# Substitutions in a nanobody designed against a bacterial ABM domain-containing protein

Target, an ABM domain-containing protein: MTGNASANAPVQVLLAGRTASLIRLTCKPGLRPALLDVLNNYLDRLGEEPGTELFTLSIDPDNDDLVWMYEVFANEDAQREHMQAPAVGEMLSLMQELLDGPPAVLRMMPLRLSLQETVLSDEFEL

Starting nanobody (both chains are numbered sequentially): QVQLVESGGGLVQAGGSLRLSCAASGSIAGALWLGWYRQAPGKQRELVAAIIRKTYIYYADSVKGRFTISRDNAKNTVYLQMNSLKPGDTAVYYCNLGRKRGGEKYEYWGQGTQVTVSS

Predicted structure:
Amino acid sequence: MTGNASANAPVQVLLAGRTASLIRLTCKPGLRPALLDVLNNYLDRLGEEPGTELFTLSIDPDNDDLVWMYEVFANEDAQREHMQAPAVGEMLSLMQELLDGPPAVLRMMPLRLSLQETVLSDEFEL
Amino acid sequence: QVQLVESGGGLVQAGGSLRLSCAASGSIAGALWLGWYRQAPGKQRELVAAIIRKTYIYYADSVKGRFTISRDNAKNTVYLQMNSLKPGDTAVYYCNLGRKRGGEKYEYWGQGTQVTVSS
Repeated sequence: MTGNASANAPVQVLLAGRTASLIRLTCKPGLRPALLDVLNNYLDRLGEEPGTELFTLSIDPDNDDLVWMYEVFANEDAQREHMQAPAVGEMLSLMQELLDGPPAVLRMMPLRLSLQETVLSDEFEL
Repeated sequence: QVQLVESGGGLVQAGGSLRLSCAASGSIAGALWLGWYRQAPGKQRELVAAIIRKTYIYYADSVKGRFTISRDNAKNTVYLQMNSLKPGDTAVYYCNLGRKRGGEKYEYWGQGTQVTVSS
């Protein structure tokens, strides 16, 4: 594959019309590894939710009890379908035993994603 | 109201096996959390394995592939099969049960059983 634009420019995605959430999870002390295990098993099933278009998972570098997630949905209908997905229901049930309080959620209207083409090549190399 | 009694600990050579048992004085079938923790001298208590919401099984990375958590609801007992034991597995092992009754969550702990792995 030898596209000149592909070699020189990031992929640009205009996100207007999408919805997003930034989520902070606070786990019970010592249970972050178990929470991450649950979240990664959910993410292995993300293909069941094509309307959940982006999902990032991060640990807090300064607080061992915190996990951060950023999610982008194709539209409000996709976000509603996400909340009704069986895999999400299973994940939320398990999280009741792992979290210290409810998730903190910041809703966002995303505008734009820029992604280096080399990241996509690595992630989609088969 | 639920008592948990661990057994099966002891002294074992590296590479050996032990099976820990945690007998509950009441039903474990409704438990939302069945866990094994361990605490070595001078260290914080750590989660080793858990059965979460009846069916989800978690293992700490340090024991994955060597330890197996299981339960027998008919005997109200939780087990931890520990294979290929290492000196670093030396600790007091505690079982822990969480359940919900009348809308309230209750947590129960056993007294602990010592596991010592000699080189």

All structures and binding outcomes here come from computational prediction, not from measurement.

## Tyr56Trp/Tyr58Ser

Tyr56Trp/Tyr58Ser is a much poorer predicted binder than its parent, the starting design. Both tyrosines belong to the nanobody's CDR2. Tyr56 hydrogen-bonds to target Asp37 and Asn41 and rests against Val38 and Leu94, while Tyr58 covers target Pro33, Ala34 and Asp37. The mutant cannot be placed reliably on the target. Tryptophan lacks the hydroxyl and serine lacks the ring, so either could be responsible.

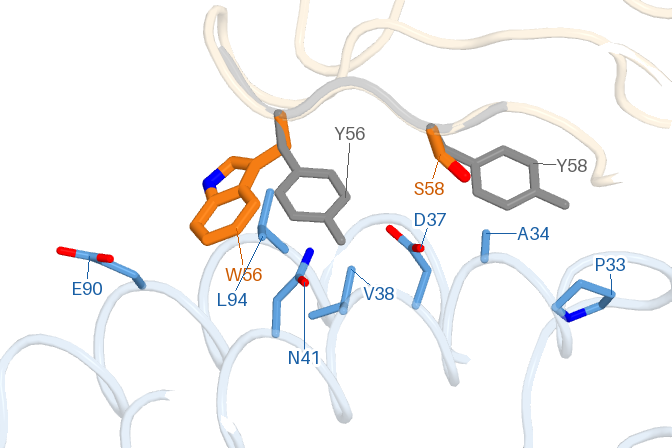
Tyr56Trp/Tyr58Ser overlaid on the parent's pose near target Pro33, Asp37 and Asn41, with old side chains gray, new ones orange and target residues blue. Only one of the repeated predictions is pictured each time, with dashes for its possible hydrogen bonds; only those that persist from model to model count as bonds in the text.

## Tyr56Phe/Arg99Glu

Tyr56Phe/Arg99Glu is predicted to be severely damaging. Phenylalanine keeps the ring but cannot make side-chain hydrogen bonds to target Asp37 and Asn41. Arg99, in CDR3, has no consistent target contact to lose. No dependable binding mode emerges. The missing hydroxyl is the likelier cause, although the charge reversal may also matter.

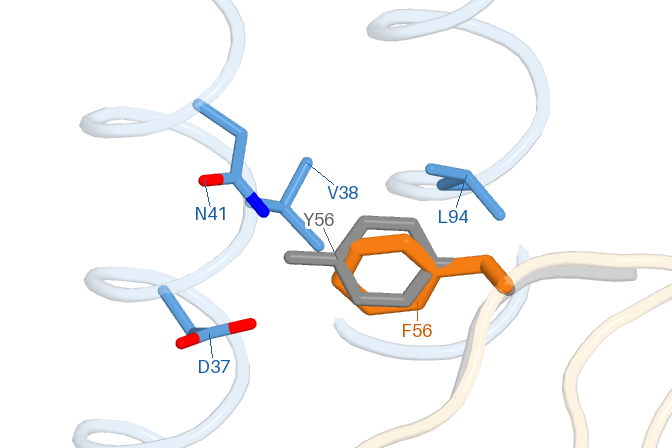
Tyr56Phe overlaid on the parent's pose beside target Asp37, Val38, Asn41 and Leu94.

## Arg53Pro/Tyr58Thr

Predicted binding is far poorer with Arg53Pro/Tyr58Thr. In the parent, CDR2's Arg53 forms a salt bridge with target Glu97, hydrogen-bonds to Ser93 and Gln96, and leans on Leu94. Proline offers neither charge nor hydrogen-bond donors, and threonine is much smaller than the ring covering target Pro33 and Ala34. The mutant's placement is uncertain, and the two effects cannot be separated.

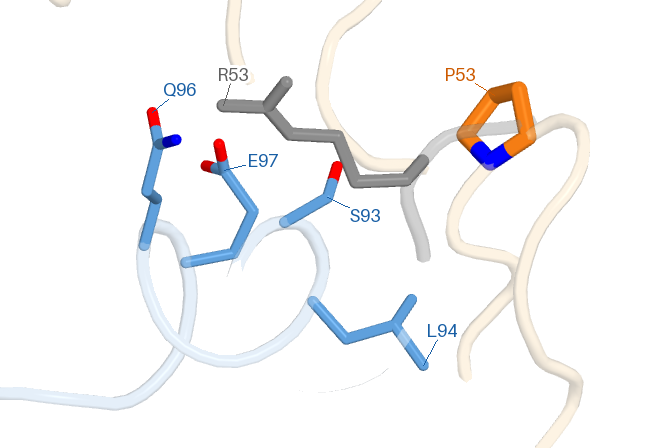
Arg53Pro overlaid on the parent's pose near target Ser93, Gln96 and Glu97.

## Leu32Phe/Ile52Asn

Leu32Phe/Ile52Asn makes a far poorer predicted binder. Leu32 in CDR1 lies against target Glu97, and Ile52 in CDR2 touches both Leu94 and Glu97. The prediction yields no trustworthy complex. Polar asparagine plausibly suits the target's leucine less well than isoleucine does, and phenylalanine may add crowding.

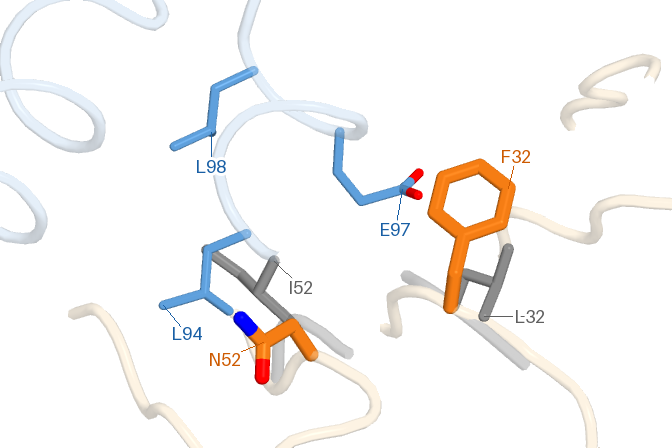
Leu32Phe/Ile52Asn overlaid on the parent's pose by target Leu94, Glu97 and Leu98.

## Trp33Met/Lys100Glu

Trp33Met/Lys100Glu is predicted to be advantageous and becomes the parent. CDR1's Trp33 contacts target Leu31 and Leu98, whereas Met33 only grazes Glu97. Framework Tyr37 now reaches target Leu31, and the nanobody's Arg53 loses its hydrogen bond to Ser93. CDR3 position 100 has no lasting target contact before or after. Removing the bulky indole may let the framework settle closer, but the contacts do not clearly explain the gain or assign it to either substitution.

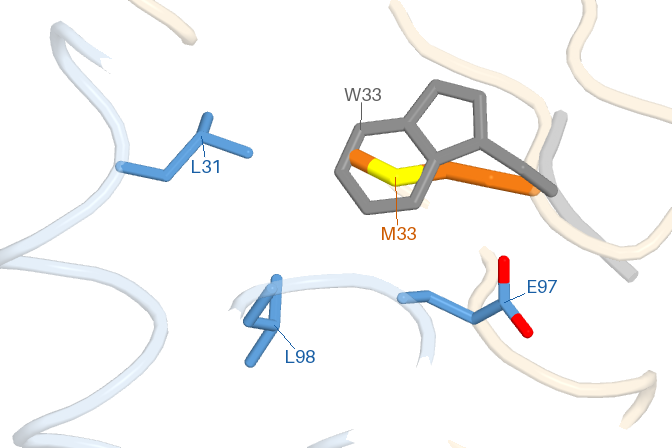
Trp33Met near target Leu31, Glu97 and Leu98.

## Ile52Lys/Tyr56Phe

With Ile52Lys/Tyr56Phe, the design is a much poorer predicted binder, and its position on the target is unresolved. Lysine brings a charge to where Ile52 meets hydrophobic target Leu94, and nearby Glu97 evidently does not rescue the pair. Phenylalanine again removes the hydroxyl, and in this parent Tyr56 hydrogen-bonds to target Asp37, Asn41 and the Val38 backbone.

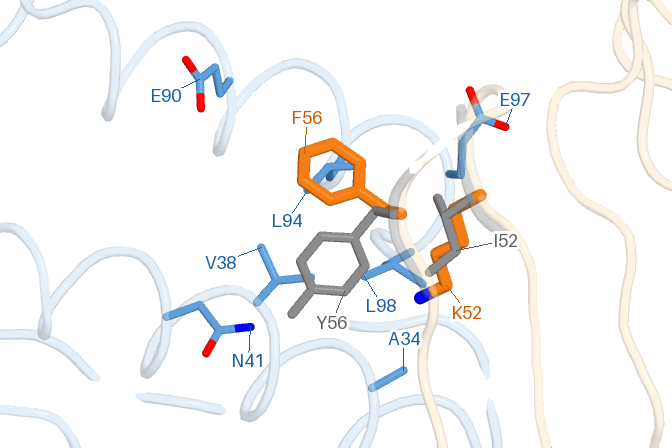
Ile52Lys/Tyr56Phe overlaid on the parent's pose near target Val38, Asn41, Leu94 and Glu97.

## Lys54Gly/Gly98Arg

Lys54Gly/Gly98Arg gives a better predicted binder and is carried forward as the parent. CDR2 position 54 makes no persistent contact with either residue. In CDR3, Gly98 likewise makes none, but Arg98 lies along target Lys28 and hydrogen-bonds to the Glu97 backbone. These contacts may outweigh both the like charge of Lys28 and a hydrogen bond lost between nanobody Lys105 and the target's Gln96 backbone. A contribution from Gly54 remains possible.

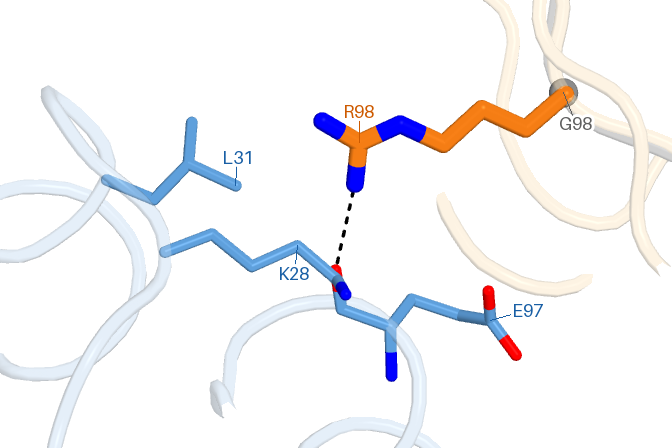
Gly98Arg beside target Lys28, Leu31 and Glu97.

## Leu32Asn/Tyr56Phe

The prediction for Leu32Asn/Tyr56Phe is that it is highly damaging. Asn32 stays against target Glu97 and adds a hydrogen bond to it. Phe56 still touches target Asp37, Val38, Asn41 and Leu94, but without tyrosine's hydrogen bonds. The nanobody shifts, and its Lys105 loses a salt bridge to Glu97. Tyr56Phe has now fared badly with three different partners, suggesting that the ring alone is insufficient.

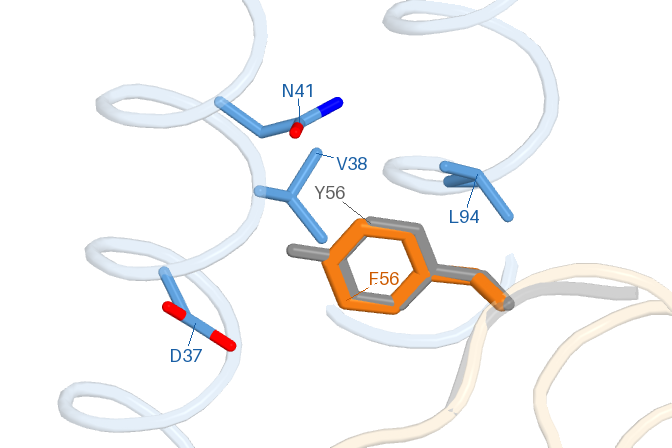
Tyr56Phe among target Asp37, Val38, Asn41 and Leu94.

## Tyr58Ile/Arg98Tyr

Tyr58Ile/Arg98Tyr is a far poorer predicted binder, with no convincing docked arrangement. Isoleucine is hydrophobic but lacks the flat face that Tyr58 lays over target Pro33, Ala34 and Asp37. Tyrosine at 98 removes the like charge near target Lys28, yet may not reproduce arginine's hydrogen bond to the Glu97 backbone.

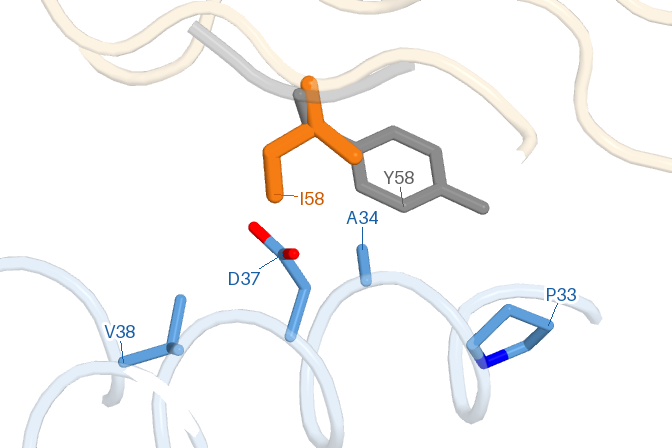
Tyr58Ile next to target Pro33, Ala34, Asp37 and Val38.

## Ile52Val/Arg53Tyr

A large predicted loss follows Ile52Val/Arg53Tyr. Valine shortens the side chain that meets target Leu94 and Glu97, and tyrosine cannot replace Arg53's salt bridge to Glu97. The mutant has no reliable placement. Since the substitutions arrive together, it is unknown whether the conservative valine would be tolerated alone.

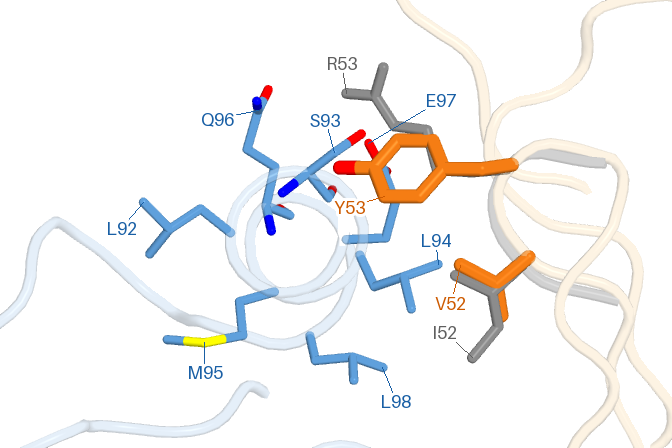
Ile52Val/Arg53Tyr overlaid on the parent's pose along target Leu94, Gln96 and Glu97.

## Tyr58Gly/Arg98Asp

Tyr58Gly/Arg98Asp is predicted to be very damaging, and the complex is left ill-defined. Glycine removes the whole side chain facing target Pro33, Ala34 and Asp37. Aspartate might seem a natural partner for target Lys28, but it is short and cannot donate arginine's hydrogen bond to the Glu97 backbone. Losing Tyr58 could also mask any benefit of the new charge.

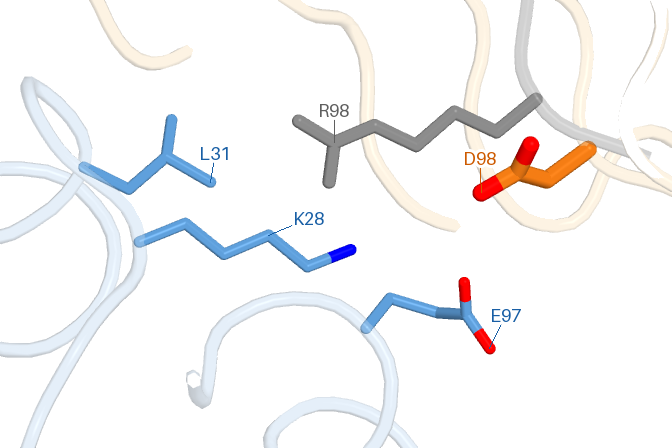
Arg98Asp near target Lys28, Leu31 and Glu97.

## Leu32Tyr/Tyr56Arg

The mutant Leu32Tyr/Tyr56Arg is a much poorer predicted binder. Arginine could in principle pair with target Asp37, but it gives up the ring that sits against Val38 and Leu94. Tyrosine at 32 adds bulk beside target Glu97. With no credible bound structure, either explanation is tentative.

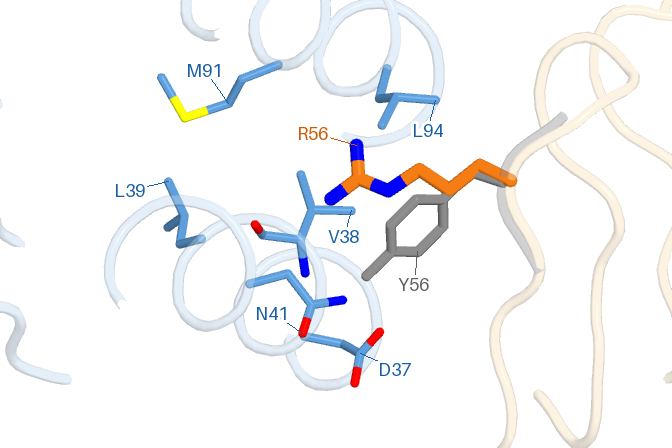
Tyr56Arg overlaid on the parent's pose near target Asp37, Val38, Asn41 and Leu94.

## Leu32Lys/Arg53His

Leu32Lys/Arg53His is predicted to be damaging. Lys32 touches target Glu97, as leucine does, without forming a salt bridge. His53 keeps contact with target Leu94 and hydrogen-bonds to Ser93 and Glu97, but lacks arginine's salt bridge and its hydrogen bond to Gln96. Nanobody Lys105 also loses its salt bridge to Glu97. Hydrogen bonds seem an incomplete replacement for these charge pairs.

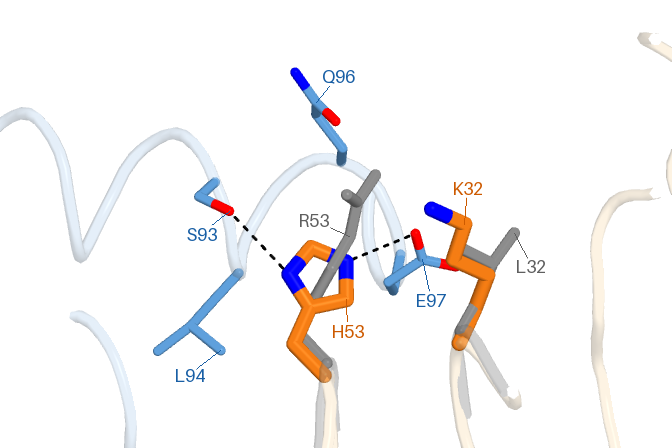
Leu32Lys/Arg53His around target Ser93, Leu94, Gln96 and Glu97.

## Leu32Phe/Arg53Lys

Leu32Phe/Arg53Lys yields a poorer predicted binder. Phe32 still touches target Glu97, and Lys53 preserves the salt bridge but not the hydrogen bond to Gln96. Nanobody Met33 gains contact with target Leu31 as framework Leu47 loses it. Ile52 no longer meets target Glu97, Arg98 no longer lies along Lys28, and Lys105 approaches that lysine's like charge. Keeping a positive charge at 53 appears insufficient, though Phe32 may share the blame.

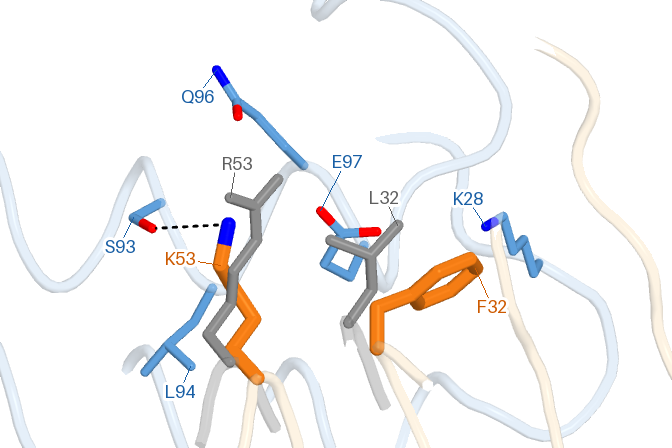
Leu32Phe/Arg53Lys near target Lys28, Leu94, Gln96 and Glu97.

## Leu32Arg/Tyr58Ala

Predicted binding falls sharply with Leu32Arg/Tyr58Ala. Arg32 adds a salt bridge to target Glu97, while Ala58 still touches Ala34 and Asp37 but misses Pro33. Nanobody Met33 picks up target Leu31 and Leu98, and Leu47 gains a backbone hydrogen bond with target Gly30. However, the nanobody's Arg53 loses its hydrogen bond to Gln96, and its Arg98 loses both the Lys28 contact and the bond to Glu97. The gains apparently cannot offset these losses and the missing ring.

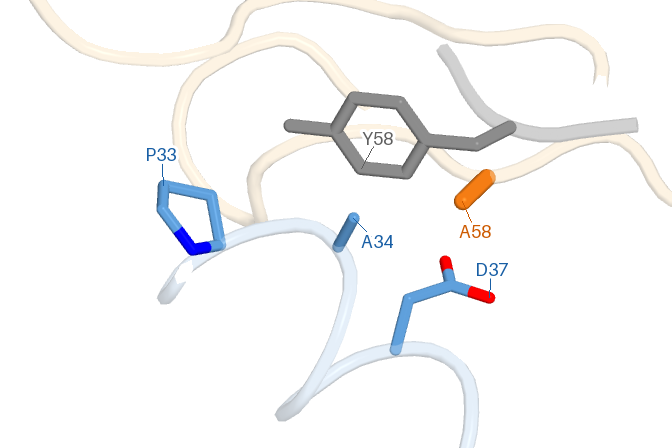
Tyr58Ala facing target Pro33, Ala34 and Asp37.

## The final design and what the target favors

The best design carries Trp33Met/Lys54Gly/Gly98Arg/Lys100Glu. It is a far better predicted binder than the starting nanobody, with a confidently modelled interface.

Final sequence: QVQLVESGGGLVQAGGSLRLSCAASGSIAGALMLGWYRQAPGKQRELVAAIIRGTYIYYADSVKGRFTISRDNAKNTVYLQMNSLKPGDTAVYYCNLRRERGGEKYEYWGQGTQVTVSS

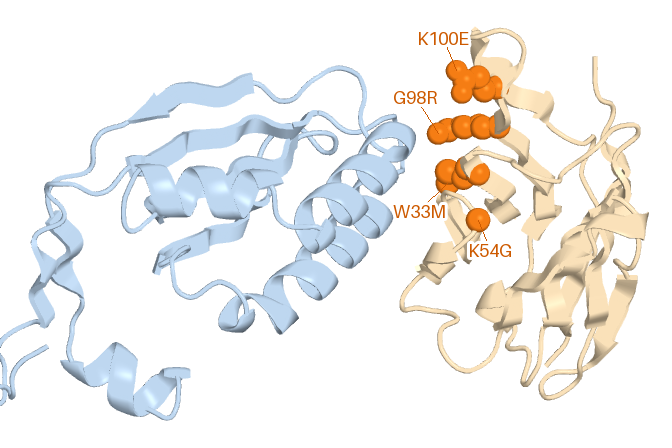
The final complex, with the target pale blue, the nanobody pale orange and side chains that differ from the start as orange spheres.

The predictions favor a binder that spans the target's helical surfaces around Leu31 to Asn41 and Leu94 to Glu97, chiefly through CDR2. Nanobody position 56 suits tyrosine, which combines a ring against target Val38 and Leu94 with hydrogen bonds to Asp37 and Asn41. Position 58 suits a broad tyrosine ring over target Pro33 and Ala34. Position 52 suits hydrophobic isoleucine against target Leu94, and position 53 suits arginine, which engages both Gln96 and Glu97.

Around this core, the favored design surrounds target Glu97 with Leu32, a salt bridge from Lys105 and a hydrogen bond from Arg98 to its backbone. With methionine at 33, framework Tyr37 joins Leu47 in covering target Leu31.

The predictions argue against removing the hydroxyl at 56, shrinking 58, making 52 polar, or trading Arg53, Arg98 or Leu32 for a seemingly attractive new interaction. Because every mutant carries two substitutions, these preferences are inferences, firmest for Tyr56 and Tyr58, where losses recur with many different partners.